# Side-chain replacements in an antibody Fv against bacterial thymidylate kinase

The target was bacterial thymidylate kinase: MTVSELRQLYQQQAFKEAEILQDAILPGWIVEFRGQDGKLYEMTDTLGCPRYFGSVEEARQHVHLVADCPIQVEHLYRFFER

The starting Fv, numbered sequentially along each chain, was: VH: QVQLVQSGAEVKKPGASVKVSCKASGYNFTSYPMHWVRQAPGQGLEWMGYINLISGYTKYAQNFQDRVTMTRDTSISTAYMELSRLRSDDTAVYYCAREQEYDDESIGLDYWGQGTTVTVSS VL: DIVMSQSPSSLSASVGDRVTITCKSSQSIDIKYADYSNLAWYQQKPGKSPKLLIYWGSKLASGVPDRFSGSGSGTDFTLTISSLQPEDFATYYCQQYSGRVTFGQGTKLEIK

In silico complex, binder last:
């Protein structure tokens, strides 16, 4: 769902949380929302592909365009940085 | 000024490959996905695919899926499109085109390269 | 893939005429939860790159004269030129972007 679609959905139901995820394969960060309906809603571009952010801070800003909800950040690569 | 400058014309034989470059200037290169569109002589516009310039994520038109590769080099603000196993009906002008300023959800293509003529002849 | 069908394929008109070009999609391209559509219009002159005219079905791109307007929703869309100028003789394309991108086949607008 795009930012506008997610914003509309948020007006109809609250989100339990947003997750900012480091992609396992590609550079960048993606965003998902967990709805009160138990479904996951991925933030996409207008072609339905994942929207990528260059930093957690950019991703966080876009979460705030959609919703006021708890934000979780998942650093997939932290397991390999030791 | 936003500018997209493409590589020069190419003449190829059937079965070869071509790689077209598109160098961007006047804006933050990775902030806007890059599209590739071609136009055969006397024909309409045909979308080939796009690349997300942050991640390198690509999505291709179905009829190009097995022959096209789109890449980028962010250090020189340049996008690439490579088409393999060329045939005579791949003769066309190939354009790179940038999405509009990403305010919220438009993918109107507001800046276009000058086009690269690729001629495939036996 | 969503098929885009333009009509007419070609059109002859005089300077000052009101011109309409239509575009039909094989399925709805309205944006879910919004009041606009995933549709753009382009102008292309011979030997030149396309120029964006309209996006979101009806919004004028920067620098485009207000004699151009876009309307429609669902599957039916219209580009209107309210008073045709000499520089408007070109080929016009619609484009959907609600999935993989597809273009209409084009409408050639010629001087009468």
């Amino acid at each position: 769902m795009t930012v506008s679609e997610l914003r509309q959905l948020y007006q109809q139901q609250a989100f339990k949380e947003a997750e900012i995820l480091q992609d396992a394969i590609l550079p960048g960060w993606i965003v998902e929302f967990r709805g009160q309906d138990g479904k996951l809603y991925e933030m996409t571009d207008t072609l339905g592909c994942p929207r990528y952010f260059g930093s957690v801070e950019e991703a966080r800003q876009h979460v705030h365009l959609v919703a006021d909800c708890p934000i979780q950040v998942e650093h997939l690569y932290r397991f390999f940085e030791r | 000024q936003v500018q997209l400058v493409q590589s020069g014309a190419e003449v190829k034989k059937p079965g070869a490959s071509v790689k077209v470059s598109c160098k961007a200037s006047g804006y933050n290169f990775t902030s806007y996905p890059m599209h590739w569109v071609r136009q055969a002589p006397g024909q309409g516009l045909e979308w080939m695919g796009y690349i997300n310039l942050i991640s390198g994520y690509t999505k291709y038109a179905q009829n190009f899926q097995d022959r096209v590769t789109m890449t980028r080099d962010t250090s020189i603000s340049t996008a690439y499109m490579e088409l393999s196993r060329l045939r005579s009906d791949d003769t066309a002008v190939y354009y790179c085109a940038r999405e509009q300023e990403y305010d919220d959800e438009s993918i109107g293509l507001d800046y276009w390269g000058q086009g690269t003529t690729v001629t495939v002849s036996s | 893939d969503i098929v885009m069908s333009q009509s007419p394929s070609s059109l002859s008109a005089s300077v000052g005429d009101r011109v309409t070009i239509t575009c039909k999609s094989s399925q709805s391209i309205d944006i879910k939860y919004a009041d606009y559509s995933n549709l753009a219009w382009y102008q292309q002159k011979p030997g030149k790159s396309p120029k964006l005219l309209i996006y979101w079905g009806s919004k004028l791109a920067s620098g485009v004269p207000d004699r151009f307007s876009g309307s429609g929703s669902g599957t039916d869309f219209t580009l209107t030129i309210s008073s045709l100028q000499p520089e408007d003789f070109a080929t016009y394309y619609c484009q959907q972007y609600s999935g993989r991108v597809t273009f209409g086949q084009g409408t050639k607008l010629e001087i009468k």

All structures and binding outcomes described here were computed rather than measured.

## VH S55G

For the VH S55G mutant, predicted binding deteriorated sharply, and the starting design remained the baseline. The serine, in CDR-H2, had rested against target L26 and Y52, whereas the mutant could not be placed reliably on the target. Glycine has no side chain and frees the backbone, so it may have both removed a contact and loosened the loop.

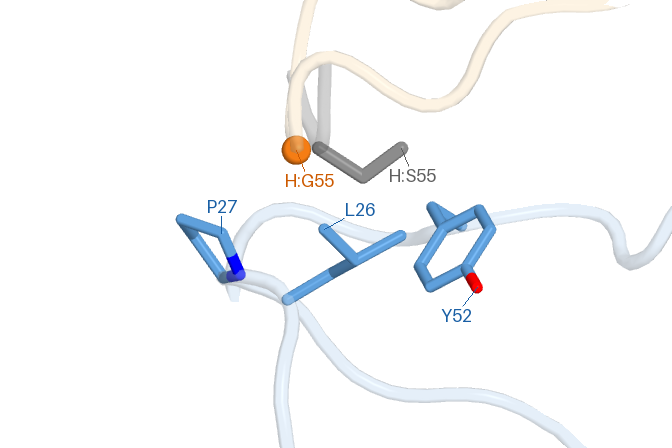
VH S55G laid onto the earlier pose near target L26, P27 and Y52, with the old side chain gray, the new residue orange and target residues blue. Only one of the repeated predictions is pictured each time, with dashes for its possible hydrogen bonds; the text counts only contacts that most of the models share.

## VH I54V and Y57M

The mutant combining VH I54V and Y57M was predicted to keep roughly the affinity of the baseline, and neither replacement was retained. Valine met target Y52, F53 and G54, as isoleucine had. Methionine, further along CDR-H2, preserved the tyrosine's contacts with target L26, P50 and Y52, but not C49. Both changes may have been neutral, or their effects may have cancelled.

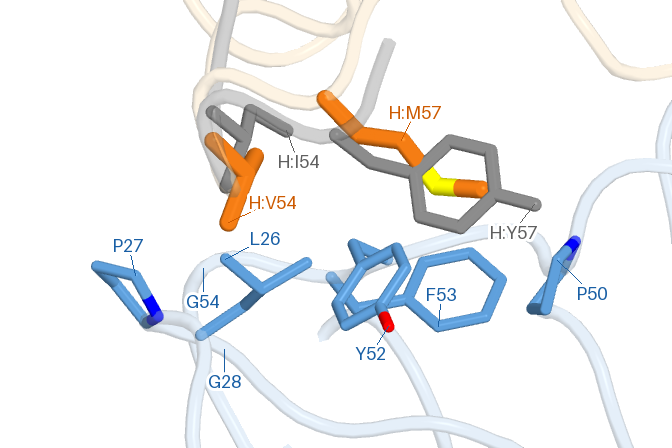
VH I54V and Y57M beside target L26, P50, Y52, F53 and G54.

## VH I54Y and D104T

Under VH I54Y and D104T, modelled binding was far worse, and the pair was discarded. The isoleucine had lain against target Y52, F53 and G54, while the CDR-H3 aspartate had no stable partner. No dependable binding geometry emerged for the mutant. Tyrosine may have been too bulky, although the two replacements could not be judged separately.

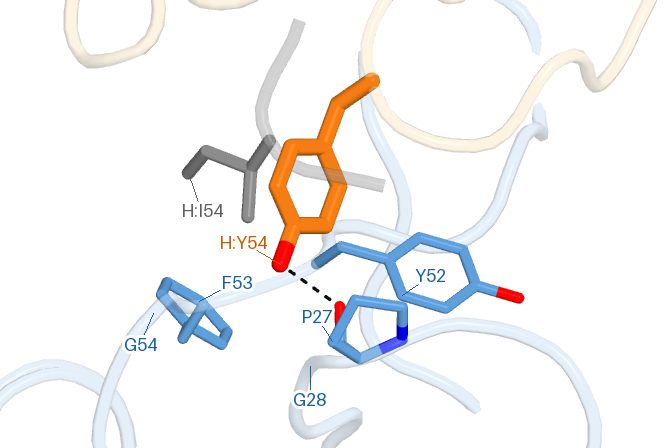
VH I54Y beside target Y52, F53 and G54.

## VH D104G

For the VH D104G mutant, predicted binding improved greatly, making it the new baseline. Where aspartate had made no lasting contact, the glycine backbone hydrogen-bonded to target R51. Nearby, VH E101 gained a salt bridge to the same arginine and a hydrogen bond to target H62. Removing the side chain probably let CDR-H3 settle into a closer fit.

These gains apparently outweighed the changes elsewhere. VH K59 traded its hydrogen bond to the backbone of target L47 for packing against that residue, while VH Y50 lost contact with target C49, and VH E105 with target T2.

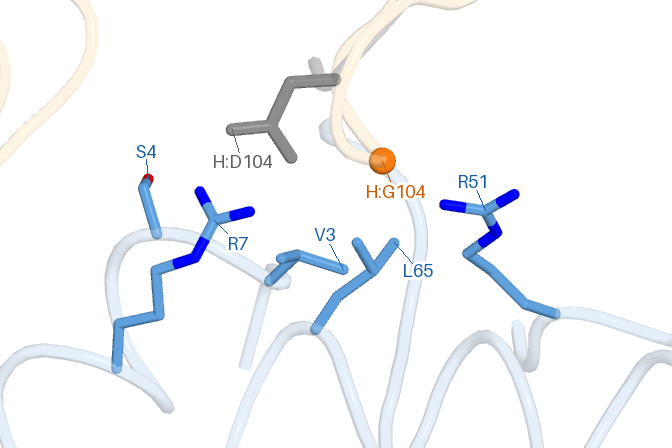
VH D104G among target V3, S4, R7, R51 and L65.

## VH S55W

The VH S55W mutant was expected to lose much of the new baseline's affinity and was set aside. Tryptophan touched target L26 and Y52 as serine had, but neighbouring VH Y57 lost its contact with target L26. The large indole may have crowded a site better suited to a small polar group.

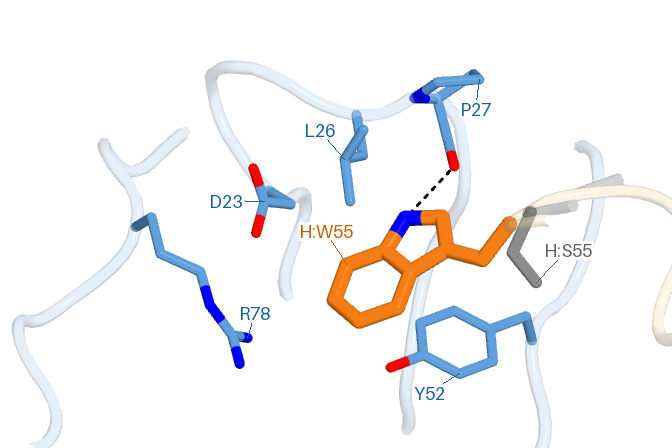
VH S55W near target D23, L26, P27, Y52 and R78.

## VL R100I

Under VL R100I, computed binding was essentially unaffected, and the baseline stood. The CDR-L3 arginine had only grazed target L47, whereas isoleucine packed against it, a natural pairing of aliphatic side chains. However, the backbone of VL K32 lost a hydrogen bond to target S4, possibly offsetting any benefit.

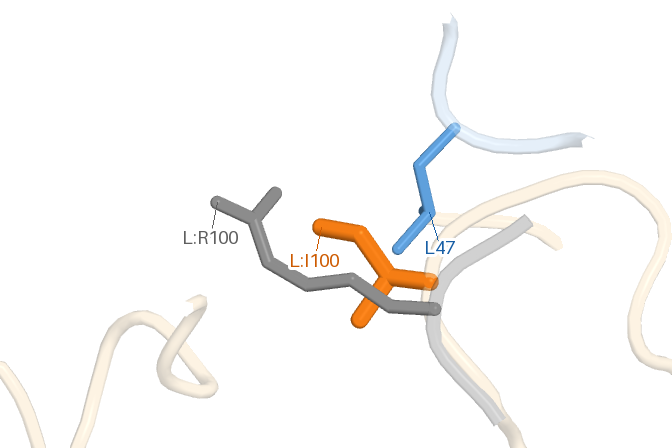
VL R100I next to target L47.

## VH S55F

For the VH S55F mutant, predicted binding fell steeply, so serine stayed. Its contacts with target L26 and Y52 gave way to a complex too uncertain to interpret. Taken with glycine and tryptophan, phenylalanine suggested that this position needed a side chain but had little room for a ring.

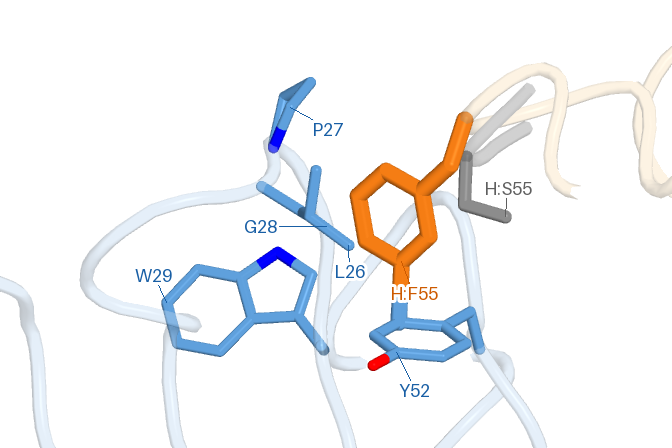
VH S55F near target L26, P27, G28, W29 and Y52.

## VH E105T

The VH E105T mutant was predicted to bind about as tightly as the baseline and was not carried forward. The CDR-H3 glutamate had hydrogen-bonded to both the backbone and the side chain of target S4, while threonine made no persistent contact. Those bonds may have contributed little overall, as is common where water competes for the same groups.

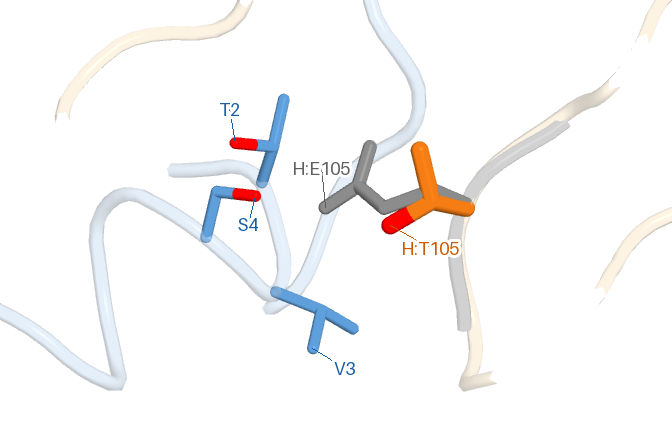
VH E105T beside target T2, V3 and S4.

## VH N52V

Under VH N52V, modelled binding was much poorer, and asparagine was kept. This CDR-H2 residue had only brushed target Y52, yet the valine mutant had no well-defined position on the target. So slight a contact did not explain the loss. The amide may instead have supported the loop's shape in a way that a branched, nonpolar side chain could not.

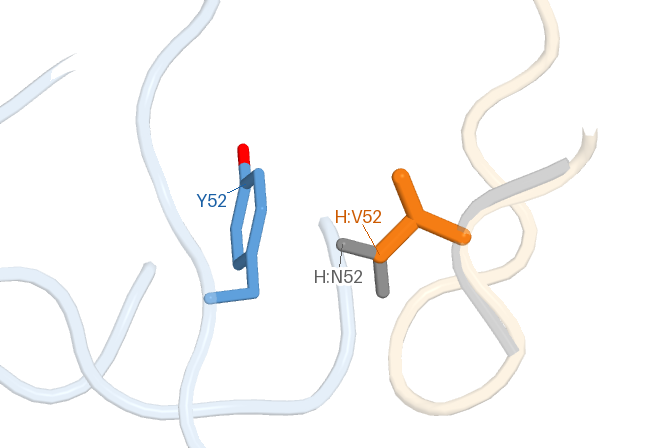
VH N52V laid onto the earlier pose beside target Y52.

## VH I54R and E105D

For the mutant carrying VH I54R and E105D, computed binding deteriorated severely, and both replacements were dropped. Arginine still met target Y52, F53 and G54, and aspartate kept the hydrogen bond to the side chain of target S4 but not to its backbone. VH Y50 gained packing against target D45 and C49, and VH K59 a bond to the backbone of target L47, while VL K32 lost its contacts with target S4 and E5. A long, charged side chain on a largely aromatic patch was one plausible cause.

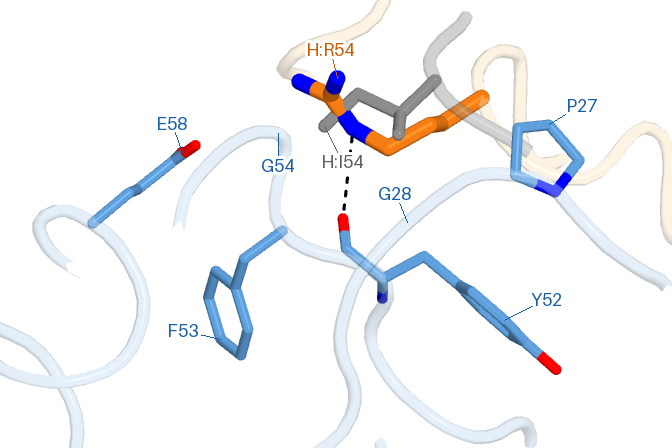
VH I54R near target Y52, F53, G54 and E58.

## VH E105D

The single VH E105D mutant was expected to roughly match the baseline in affinity and was not adopted. Aspartate reproduced the glutamate's hydrogen bonds to target S4 and also packed against it, although VL K32 lost its backbone bond to that serine and its salt bridge to target E5. This tolerance pointed to VH I54R as the main liability in the preceding pair.

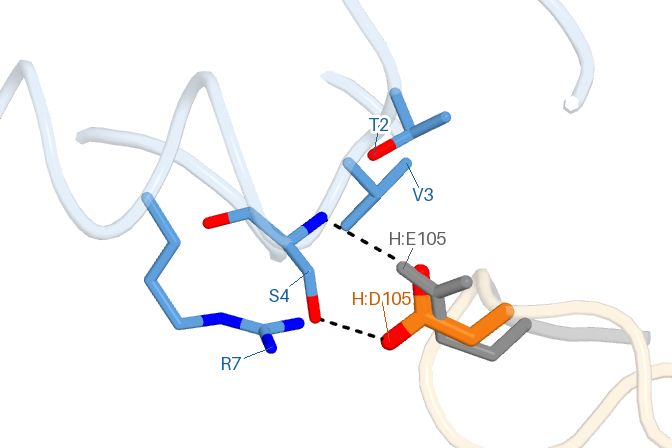
VH E105D beside target T2, V3, S4 and R7.

## VH I54V

Under VH I54V alone, predicted binding was better, and the replacement joined VH D104G in the baseline. Valine covered target Y52, F53 and G54 as before, and VH S31 in CDR-H1 gained a hydrogen bond to target E58. Being one carbon smaller, valine may have allowed a closer approach. Its earlier neutral showing could have reflected either the accompanying VH Y57M or the absence of VH D104G.

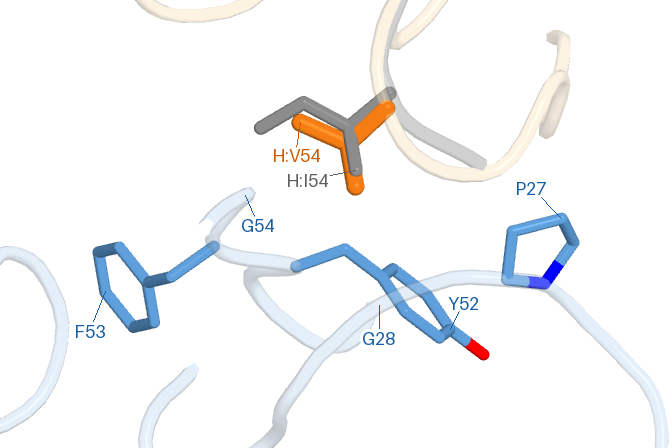
VH I54V with target P27, G28, Y52, F53 and G54.

## VH N52W

For the VH N52W mutant, modelled binding weakened greatly, leaving the baseline unchanged. Asparagine had packed against target Y52 in this baseline. Tryptophan instead lay against target D45 and R51 and hydrogen-bonded to the former. These new contacts evidently did not compensate, which again suggested a need for a compact polar residue.

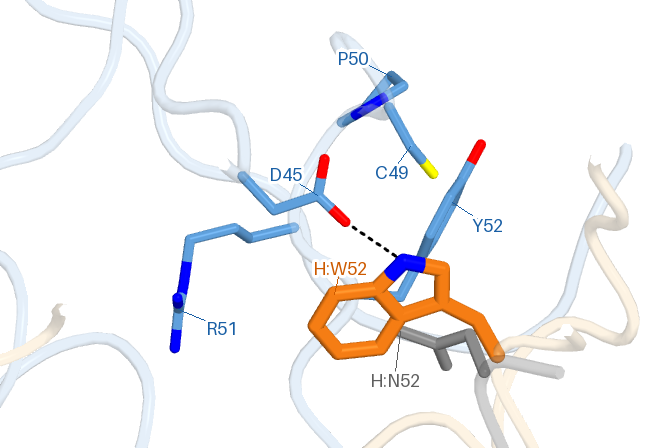
VH N52W among target D45, C49, P50, R51 and Y52.

## VH G104Y

The VH G104Y mutant was predicted to lose a great deal of affinity, and glycine was retained. Tyrosine found no stable partner, the backbone hydrogen bond to target R51 disappeared, and VH E101 lost its links to target R51 and H62. Contacts gained by VH Y50 and K59 around target L47 and C49 did not make up the difference. As with aspartate, a side chain here seemed to obstruct the fit of CDR-H3.

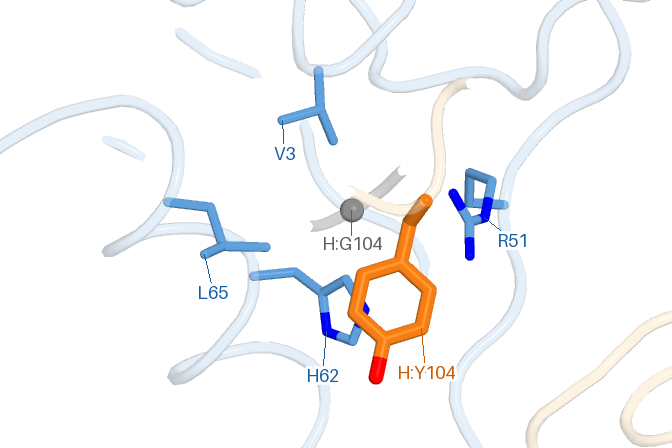
VH G104Y near target V3, R51, H62 and L65.

## VL I31N and R100T

Under VL I31N and R100T, computed binding was stronger, and both replacements were kept. In CDR-L1, isoleucine had scarcely reached target S4, whereas asparagine hydrogen-bonded to it. Threonine, like arginine, only skimmed target L47. VH W47, Y50 and Y57 gained contacts with target L47, C49 and P50, respectively, while VL K32 lost its packing and salt bridge with target E5. Pairing an amide with serine was chemically reasonable, but neither replacement was tested alone, so neither could be given the credit.

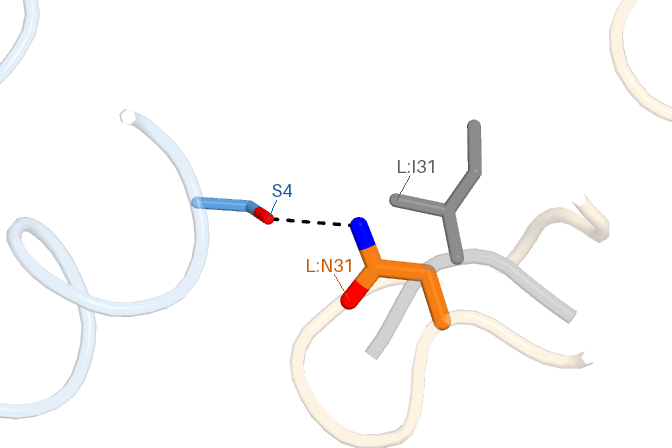
VL I31N next to target S4.

## What the predictions favoured

The best design carried VH I54V and D104G with VL I31N and R100T, and was predicted to bind far better than the starting Fv, in a confidently modelled complex.

Its sequence was: VH: QVQLVQSGAEVKKPGASVKVSCKASGYNFTSYPMHWVRQAPGQGLEWMGYINLVSGYTKYAQNFQDRVTMTRDTSISTAYMELSRLRSDDTAVYYCAREQEYDGESIGLDYWGQGTTVTVSS VL: DIVMSQSPSSLSASVGDRVTITCKSSQSIDNKYADYSNLAWYQQKPGKSPKLLIYWGSKLASGVPDRFSGSGSGTDFTLTISSLQPEDFATYYCQQYSGTVTFGQGTKLEIK

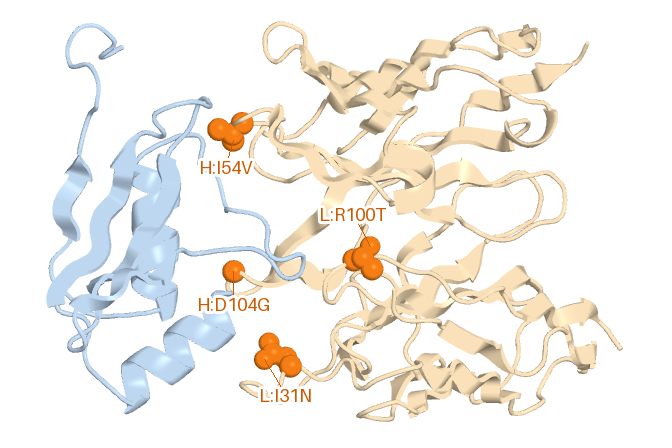
The whole final complex, with the target pale blue, the binder pale orange and the side chains that differ from the start as orange spheres.

The predictions favoured a binder that covered target D45 to G54 and L26, chiefly with CDR-H2. VH Y50, Y57 and K59 lined this surface, with VH W47 and VL V101 adding contacts to target L47. The preferred side chains were a compact amide at VH 52, a small aliphatic group at VH 54 and serine at VH 55. In CDR-H3, glycine was favoured at VH 104, where its backbone bonded to target R51 and apparently let VH E101 reach target R51 and H62.

VH 105 and VL 100 were more permissive, and a polar VL 31 facing target S4 was favoured in combination with VL T100. The changes to avoid were valine or tryptophan at VH 52, glycine or aromatic rings at VH 55, aspartate or tyrosine at VH 104, and probably arginine or tyrosine at VH 54.